# Antibody variants against an HTH merR-type domain-containing protein

The target is an HTH merR-type domain-containing protein from Actinomycetota.

Target sequence: MEAGRYLFKVGNQLQKSGEPQGEVVMDYSKNVELLEPIDLSEHLDKVELYLGQVCQIAGISKMQLDYWTNKAQIPTKGKKQRIYDIDALETVMLIKQAKDKGLNLGAAIDAARRFREAGVKTPA

Starting antibody Fv, with each chain numbered sequentially: VH: DVKLVESGGGLVKLGGSLKLSCAASGFTFIKYSMSWVRQTPEKRLELVAVIYFYDIGTYYPDTVKGRFTISRDNAQNTLYLQMSSLKSEDTALYYCARSNLSLGAAIDYWGQGTTLTVSS VL: DVVMTQTPLSLPVSLGDQASISCRSSQSLLSKRGNTYLHWYLQKPGQSPKLLIYKVSNRASGVPDRFSGSGSGTDFTLKISRVEAEDLGVYFCSQALKLPYTFGGGTKLEIK

Predicted complex (target, then binder):
Amino acid sequence: MEAGRYLFKVGNQLQKSGEPQGEVVMDYSKNVELLEPIDLSEHLDKVELYLGQVCQIAGISKMQLDYWTNKAQIPTKGKKQRIYDIDALETVMLIKQAKDKGLNLGAAIDAARRFREAGVKTPA
Amino acid sequence: DVKLVESGGGLVKLGGSLKLSCAASGFTFIKYSMSWVRQTPEKRLELVAVIYFYDIGTYYPDTVKGRFTISRDNAQNTLYLQMSSLKSEDTALYYCARSNLSLGAAIDYWGQGTTLTVSS
Amino acid sequence: DVVMTQTPLSLPVSLGDQASISCRSSQSLLSKRGNTYLHWYLQKPGQSPKLLIYKVSNRASGVPDRFSGSGSGTDFTLKISRVEAEDLGVYFCSQALKLPYTFGGGTKLEIK
Repeated sequence: MEAGRYLFKVGNQLQKSGEPQGEVVMDYSKNVELLEPIDLSEHLDKVELYLGQVCQIAGISKMQLDYWTNKAQIPTKGKKQRIYDIDALETVMLIKQAKDKGLNLGAAIDAARRFREAGVKTPA
Repeated sequence: DVKLVESGGGLVKLGGSLKLSCAASGFTFIKYSMSWVRQTPEKRLELVAVIYFYDIGTYYPDTVKGRFTISRDNAQNTLYLQMSSLKSEDTALYYCARSNLSLGAAIDYWGQGTTLTVSS
Repeated sequence: DVVMTQTPLSLPVSLGDQASISCRSSQSLLSKRGNTYLHWYLQKPGQSPKLLIYKVSNRASGVPDRFSGSGSGTDFTLKISRVEAEDLGVYFCSQALKLPYTFGGGTKLEIK
């Protein structure tokens, strides 16, 4: 909790202070608006990707992907090599989008998680 | 400056085989899903095959599954369609197509097409 | 497969008219993530199809603002506010939610 993200906003959005404060609440409500759908096909749900493939697709280093996977608690399979499914890939790509828009990693993970939760509603 | 140029069409007998090619330029080839879409003599458009970005998967509708194979050479920026066991209903104009996932998998570029005619 | 039904099949117009083309899908094109995967293509005479509108209402690059798309669920409309000669050809709607991606039968926009 105390390792929360710290962000100064440029433009019309006010952002956080640098430390946990009892009264100051980070406004995450607009971070989800920075994200765009990736529109992966449902039939890709059988795809299994290794760390190097995810790194190539998302344009991040292996060190970054390992750190993001642990920090975001992204579900993976495998003992020696992590195996990412299409939902895990989507999460990594959303985090990358948020990072590219200037969010720190904690805010990026939260934005990606919220974006996926808002979009993962089963139709009737 | 995106360009897709199909080649390899022609006249083939029933049950025959043919390989189509599509030369791609003007974009980072591996980053895009590619597909083949055909236009029948009745002018209907039909998806034939898809190869997804970074080659993470392929798709074939039941009408061609087991007879057609989509592939690509990322070093040569070339998309292929290997067709076998050809039927009269495979007669069509075959388009190379680039899909853009950011656009909802819309086909944002089409080639000029290459014609396959399957004769009895 | 998702069936895409276009009406009318042929739409004769005079230059400067407004044109309206309907597309209906046999099932909702709304994804679990809130996007609607309905696209429009124009095939001009002697040419390959070109993307006109993606995800219902977004104009592709270089498409004039006289083209607009609307609709939701299963019922979609393409409108051309003032038809120009370069707009003539066959319009196809398409869905990209369920594989195989499918196309409507086309609407031919032609001069009266």

All structures and binding outcomes here are computed predictions, with no laboratory measurement behind them.

## The aromatic residues of CDR-H2

Q: What does heavy-chain Y52->P do to the starting design, which is the first parent sequence?

A: It is predicted to be very harmful. Heavy-chain Y52 rests against L44 in a target helix, and with proline the antibody has no reliable predicted placement. Proline removes the aromatic ring and constrains the backbone, either of which could disturb the fit. The parent sequence stays.

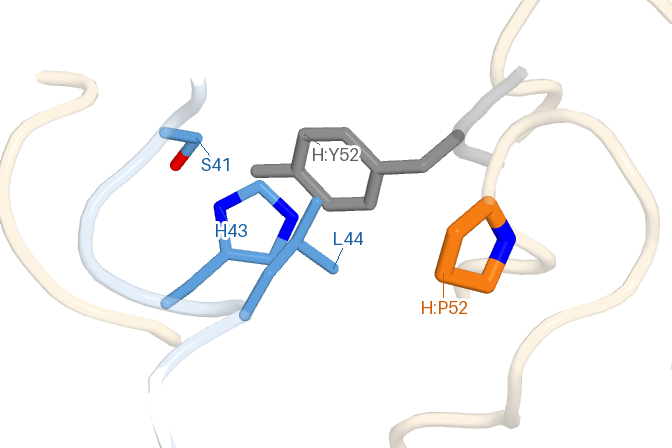
Heavy-chain Y52->P is shown near target S41, H43 and L44, with the old side chain gray, the new one orange and target residues blue. These views use one predicted model apiece and draw its polar contacts as dashes; the description keeps to bonds found in a majority of the models.

Q: How does heavy-chain Y52->F fare together with A105->L in the same chain's CDR-H3?

A: The variant comes out behind in the prediction and is dropped. Heavy-chain F52 keeps target L44 and adds H43, which L105 also reaches, whereas A105 has no lasting contact. Light-chain R33, L97 and Y101 pick up target D39, E42 and H43, respectively. These gains do not explain the setback. The missing tyrosine hydroxyl may matter, but neither edit is tested alone.

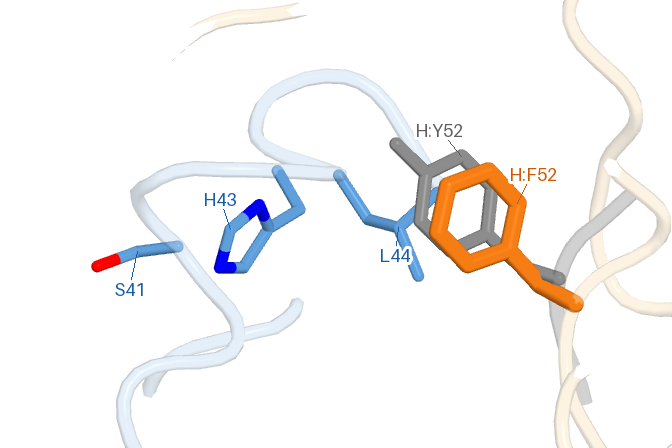
Heavy-chain Y52->F is shown with target S41, H43 and L44.

Q: What follows from heavy-chain Y54->G plus L101->N in CDR-H3?

A: The pair is expected to hurt badly and is discarded. In the parent sequence, heavy-chain Y54 lies against target Q56 and I57, while L101 only grazes target I38, D39 and L40. The variant finds no dependable position. Losing the ring is a plausible cause, since glycine has no side chain to cover that helix, though the two effects cannot be separated here.

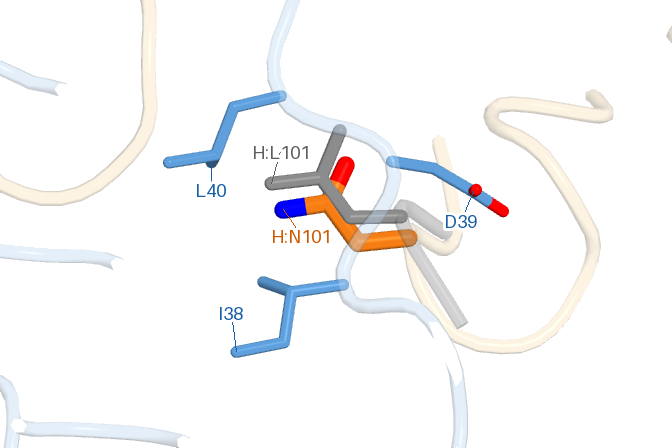
Heavy-chain L101->N is overlaid on the parent sequence's pose beside target I38, D39 and L40.

Q: What if the neighboring rings trade identities, through heavy-chain F53->Y and Y54->F?

A: This is computed to be strongly unfavorable, so the parent sequence stands. Heavy-chain F53 normally meets target L40, and Y54 meets target Q56 and I57, but the variant cannot be placed with confidence. Both positions remain aromatic, which suggests that the location of the hydroxyl group matters.

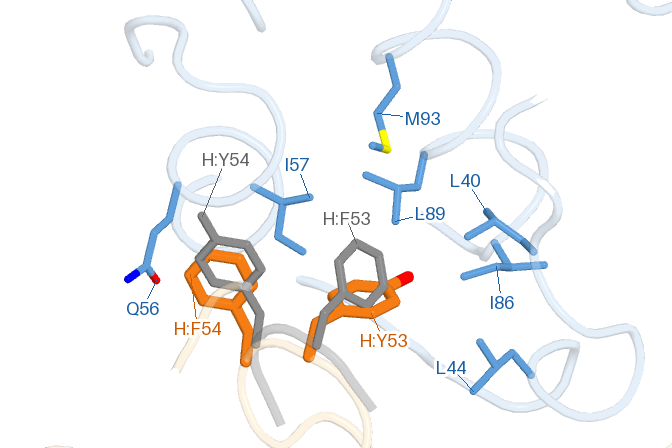
Heavy-chain F53->Y and Y54->F are overlaid on the parent sequence's pose near target L40, L44, Q56 and I57.

Q: And heavy-chain F53->Y combined with T58->I in the same loop?

A: The combination is predicted to impair binding severely and is set aside. Heavy-chain T58 has no consistent target contact to lose, whereas F53 sits against the nonpolar target L40. Again no trustworthy arrangement emerges. Suspicion falls on the edit shared with the previous variant, although both include a second edit.

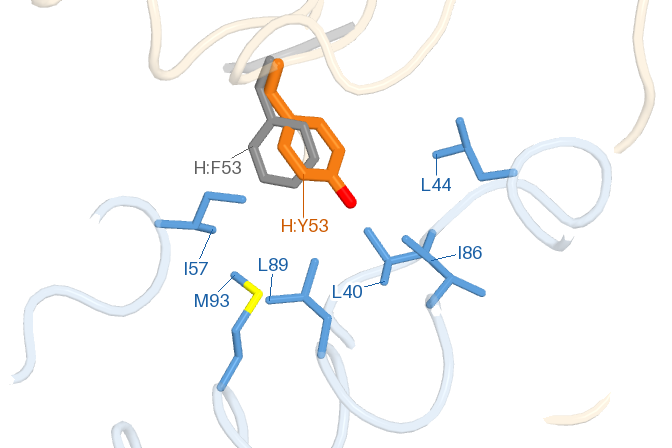
Heavy-chain F53->Y is overlaid on the parent sequence's pose among target L40, L44, I57 and L89.

Q: What is the effect of heavy-chain Y54->K with G104->S in CDR-H3?

A: The variant falls far behind in the prediction and is not kept. Its placement is uncertain. Lysine substitutes a flexible, charged chain for the flat ring of heavy-chain Y54, probably a poor match for the uncharged target Q56 and I57. Heavy-chain G104 has no regular contact, but serine there could still alter the loop's shape.

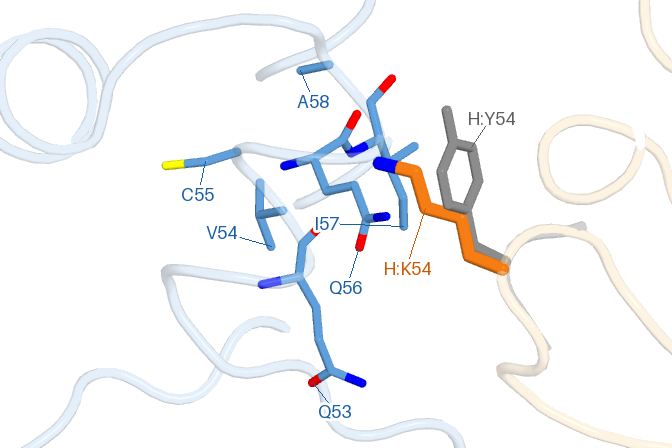
Heavy-chain Y54->K is overlaid on the parent sequence's pose along the target stretch from Q53 to A58.

Q: How do heavy-chain F53->M and light-chain L99->Y work together?

A: They are predicted to be harmful, and neither is retained. The parent sequence sets heavy-chain F53 against target L40 and light-chain L99, in CDR-L3, against target H43. The variant has no convincing pose. Methionine is nonpolar but lacks a rigid ring, and tyrosine is bulkier than leucine, so either could spoil a close fit.

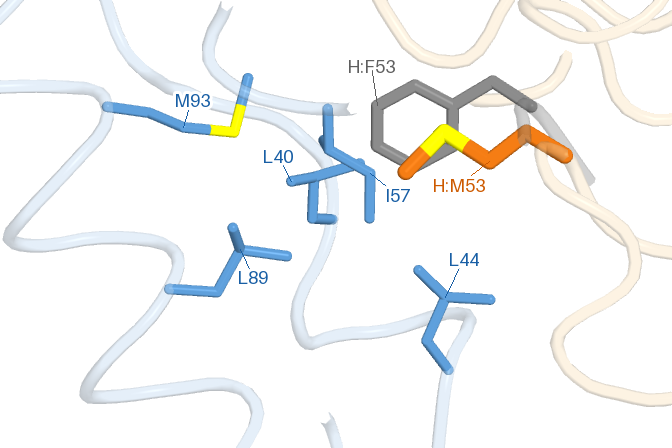
Heavy-chain F53->M is shown with target L40, L44, I57, L89 and M93.

## CDR-H2 and the target surface around L44

Q: What happens with heavy-chain G57->K in CDR-H2 and L101->N in CDR-H3?

A: The pair is predicted to improve binding, and this variant becomes the parent sequence. Heavy-chain G57 has no stable contact, but K57 hydrogen-bonds to the backbone of target H43 and lies along target L44 and V47. Lysine suits such a spot, with a hydrocarbon stem for nonpolar neighbors and an amino tip for a backbone carbonyl. Heavy-chain N101 only brushes target D39 and L40.

The pose also shifts. Heavy-chain F53 gains target L44, light-chain K32 forms a backbone hydrogen bond with target E42, and light-chain Y101 meets target H43, while light-chain R33 no longer rests on target G119. The lysine offers the clearer explanation, but its contribution is not isolated.

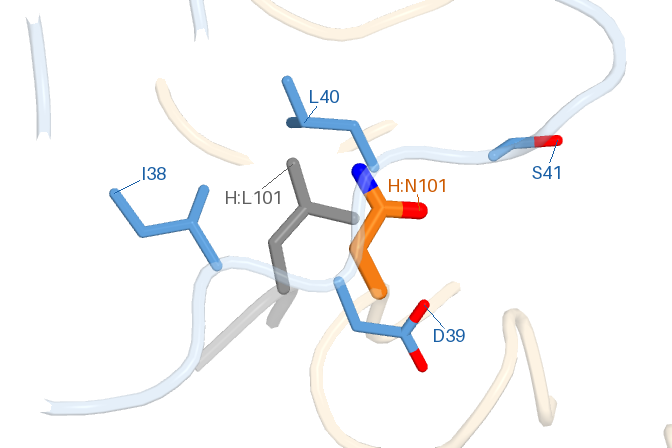
Heavy-chain L101->N is shown beside target I38, D39, L40 and S41.

Q: Starting from this parent sequence, what do heavy-chain Y52->D and I56->F do?

A: They are expected to hurt greatly and are rejected. Heavy-chain Y52 and I56 both touch target L44, with I56 also covering target V47 and L49. No reliable complex is predicted after the edits. Aspartate brings a charge to a greasy surface, and phenylalanine may be too large for the space that isoleucine fills.

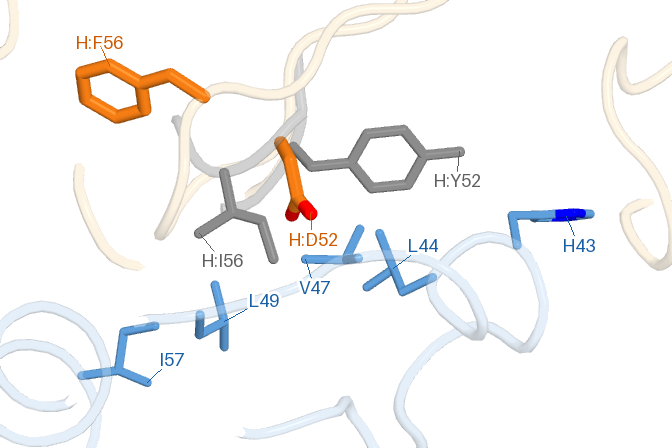
Heavy-chain Y52->D and I56->F are overlaid on the parent sequence's pose near target H43, L44, V47 and L49.

Q: What about heavy-chain Y54->K alongside light-chain N35->S in CDR-L1?

A: The result is computed to be highly unfavorable, leaving the parent sequence unchanged. Heavy-chain Y54 still lies on target Q56 and I57 beforehand, and light-chain N35 only skims target D39. The variant's position is unresolved. A second large setback with this lysine, under a different companion edit, points toward the lost tyrosine.

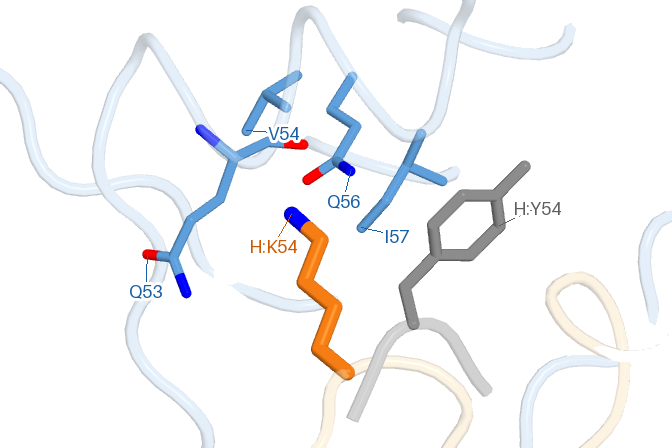
Heavy-chain Y54->K is overlaid on the parent sequence's pose near target Q53, V54, Q56 and I57.

Q: What does heavy-chain F53->Y do by itself?

A: It is predicted to be very harmful and is not adopted. Heavy-chain F53 now nestles among target L40, L44 and I57, and one added hydroxyl leaves the antibody without a credible placement. This nonpolar pocket probably lacks the room or the hydrogen-bond partner that the hydroxyl needs. The edit could account for both earlier setbacks that include it.

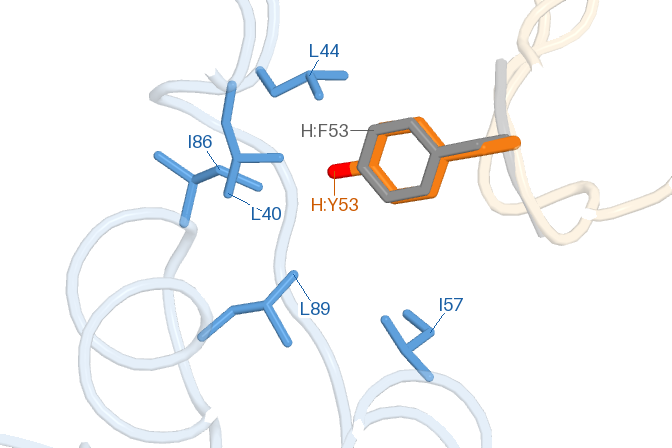
Heavy-chain F53->Y is overlaid on the parent sequence's pose among target L40, L44, I57, I86 and L89.

## The target stretch from D39 to H43

Q: How does heavy-chain G104->R fare with light-chain Y37->T in CDR-L1?

A: The variant comes out behind in the prediction, so the parent sequence remains. Where heavy-chain G104 only grazes target D39, R104 presses against it, makes a backbone hydrogen bond with it, and forms salt bridges with target D39 and E42.

However, light-chain T37 loses the tyrosine's hydrogen bond to target D39. Light-chain K55 also loses its salt bridge to D39, and light-chain K32 its backbone hydrogen bond to target E42. Arginine matches these acidic residues, but the variant seems to trade away a better set of partners for them.

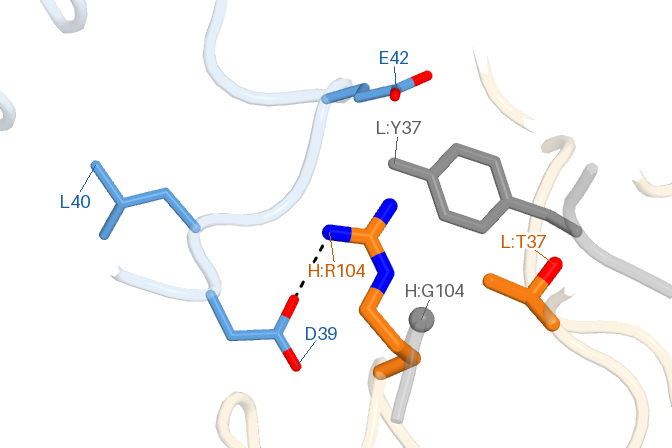
Heavy-chain G104->R and light-chain Y37->T are shown with target D39, L40 and E42.

Q: What comes of heavy-chain I56->N with light-chain L97->P in CDR-L3?

A: Together they are predicted to impair binding sharply, and both are dropped. The variant has no dependable pose. Polar asparagine is probably a poor substitute for heavy-chain I56 against target L44, V47 and L49. Light-chain L97 has only faint contact with target E42 and H43, but proline could reshape the backbone beside them.

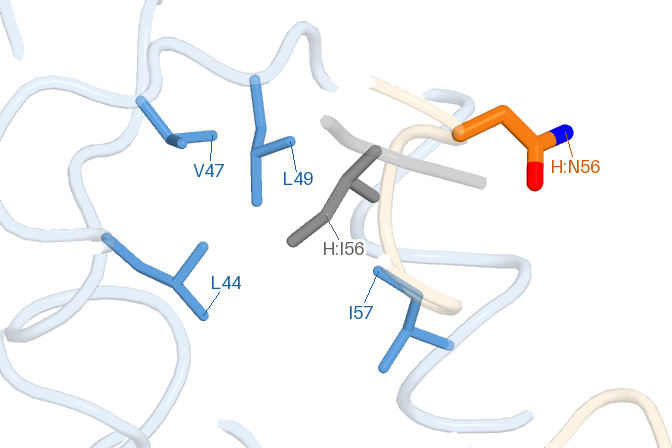
Heavy-chain I56->N is overlaid on the parent sequence's pose near target L44, V47, L49 and I57.

Q: What is the effect of light-chain Y101->N alone, also in CDR-L3?

A: It is predicted to be helpful and enters the parent sequence. Light-chain Y101 leans on target H43, whereas the smaller N101 hardly reaches it. The gain belongs to this edit, though reduced contact does not by itself explain it. One possibility is that removing the ring relieves crowding around the histidine.

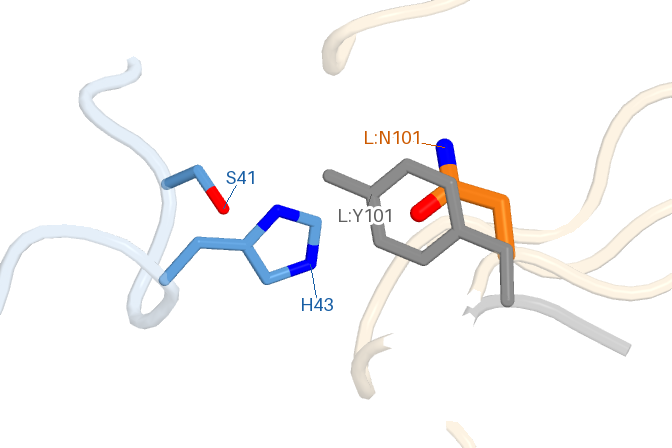
Light-chain Y101->N is shown beside target S41 and H43.

Q: With that in place, what do heavy-chain N101->D and A105->L do in CDR-H3?

A: They are computed to be favorable, and both join the parent sequence. Heavy-chain L105 reaches target S41 and H43, where alanine makes no lasting contact. Heavy-chain D101 only brushes target D39, while N101 brushes both D39 and L40, so the contacts show no benefit from the new charge.

The longer leucine plausibly fills a gap, but neither edit is isolated. A105->L also appears in the earlier unfavorable variant with heavy-chain Y52->F, so its value may depend on its surroundings.

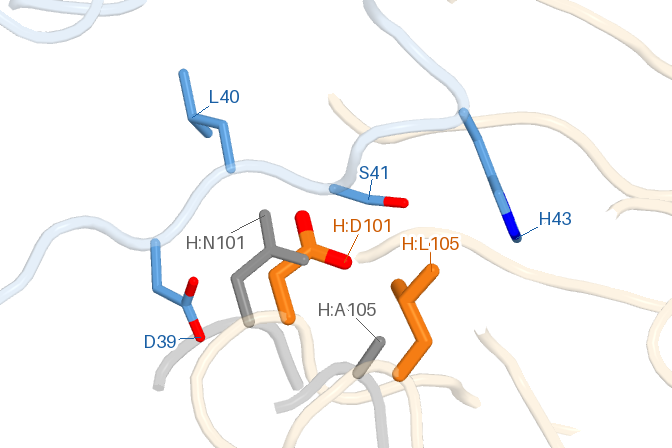
Heavy-chain N101->D and A105->L are shown with target D39, L40, S41 and H43.

## Across the heavy-chain loops

Q: What happens when heavy-chain Y54->G is paired with L103->I in CDR-H3?

A: The pair is expected to hurt badly and is not carried forward. Heavy-chain G54 retains only a trace of contact with target I57 and loses Q56. Neither residue at heavy-chain position 103 engages the target consistently. Heavy-chain F53 gains target L89, but heavy-chain L105 loses target H43 and light-chain R33 loses its salt bridge to target E90. The tyrosine may therefore help hold the wider interface in position.

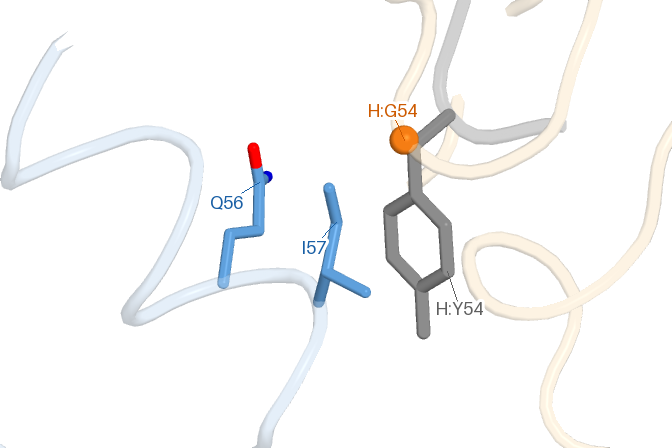
Heavy-chain Y54->G is shown with target Q56 and I57.

Q: What does heavy-chain K31->Q do in CDR-H1?

A: It is predicted to be harmless, with no clear benefit, and the parent sequence keeps its lysine. Neither side chain has a sustained target contact, which probably explains why removing the charge matters so little.

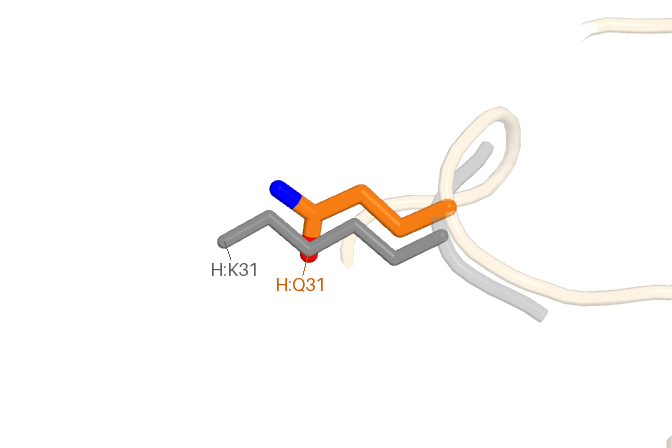
Heavy-chain K31->Q is shown, with no target residue near enough to draw.

## What this target wants from a binder

The best design carries heavy-chain G57->K, L101->D (by way of asparagine) and A105->L, plus light-chain Y101->N. It comes out far ahead of the starting design in the prediction, and its modelled interface is moderately confident.

Final sequence: VH: DVKLVESGGGLVKLGGSLKLSCAASGFTFIKYSMSWVRQTPEKRLELVAVIYFYDIKTYYPDTVKGRFTISRDNAQNTLYLQMSSLKSEDTALYYCARSNDSLGLAIDYWGQGTTLTVSS VL: DVVMTQTPLSLPVSLGDQASISCRSSQSLLSKRGNTYLHWYLQKPGQSPKLLIYKVSNRASGVPDRFSGSGSGTDFTLKISRVEAEDLGVYFCSQALKLPNTFGGGTKLEIK

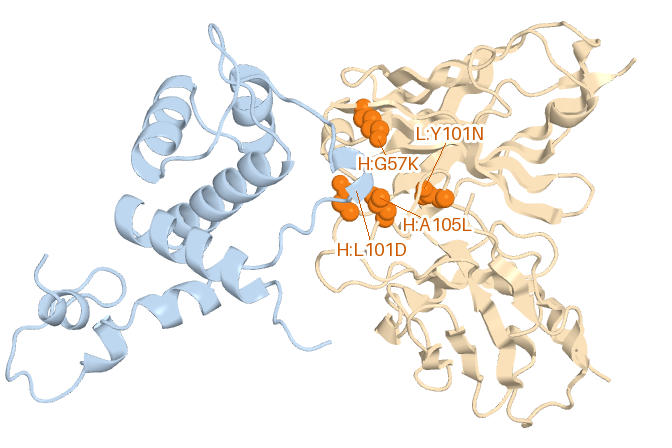
The final complex is shown with the target pale blue, the antibody pale orange and side chains that differ from the start as orange spheres.

The predictions favor a closely fitted aromatic and nonpolar core in heavy-chain CDR-H2. F53 sits among target L40, L44 and I57, Y54 covers target Q56 and I57, and I56 covers target L44, V47 and L49. Heavy-chain Y52 rests on target H43 and L44 and, in the final model, hydrogen-bonds to H43. Every variant altering one of these positions falls behind, although only Y52->P and F53->Y are tested alone.

Around target H43, the favored design uses the long lysine at heavy-chain 57 to reach the target backbone, leucines at heavy-chain 105 and light-chain 99 for packing, and a small asparagine at light-chain 101. Light-chain A96 and L97 add backbone hydrogen bonds.

The target's acidic residues are met by positive charges and hydrogen-bond donors from the light chain. K55 pairs with target D39, which also accepts hydrogen bonds from light-chain N35 and Y37. Light-chain K32 engages target E42 and D45, and light-chain R33 bridges target D87 and E90 despite the like charge of target R116 nearby.

The predictions argue against adding a hydroxyl at heavy-chain 53, putting proline at heavy-chain 52, removing the ring at heavy-chain 54, or placing charges in the nonpolar core. They also discourage buying new salt bridges at the cost of the light chain's existing bonds to target D39 and E42.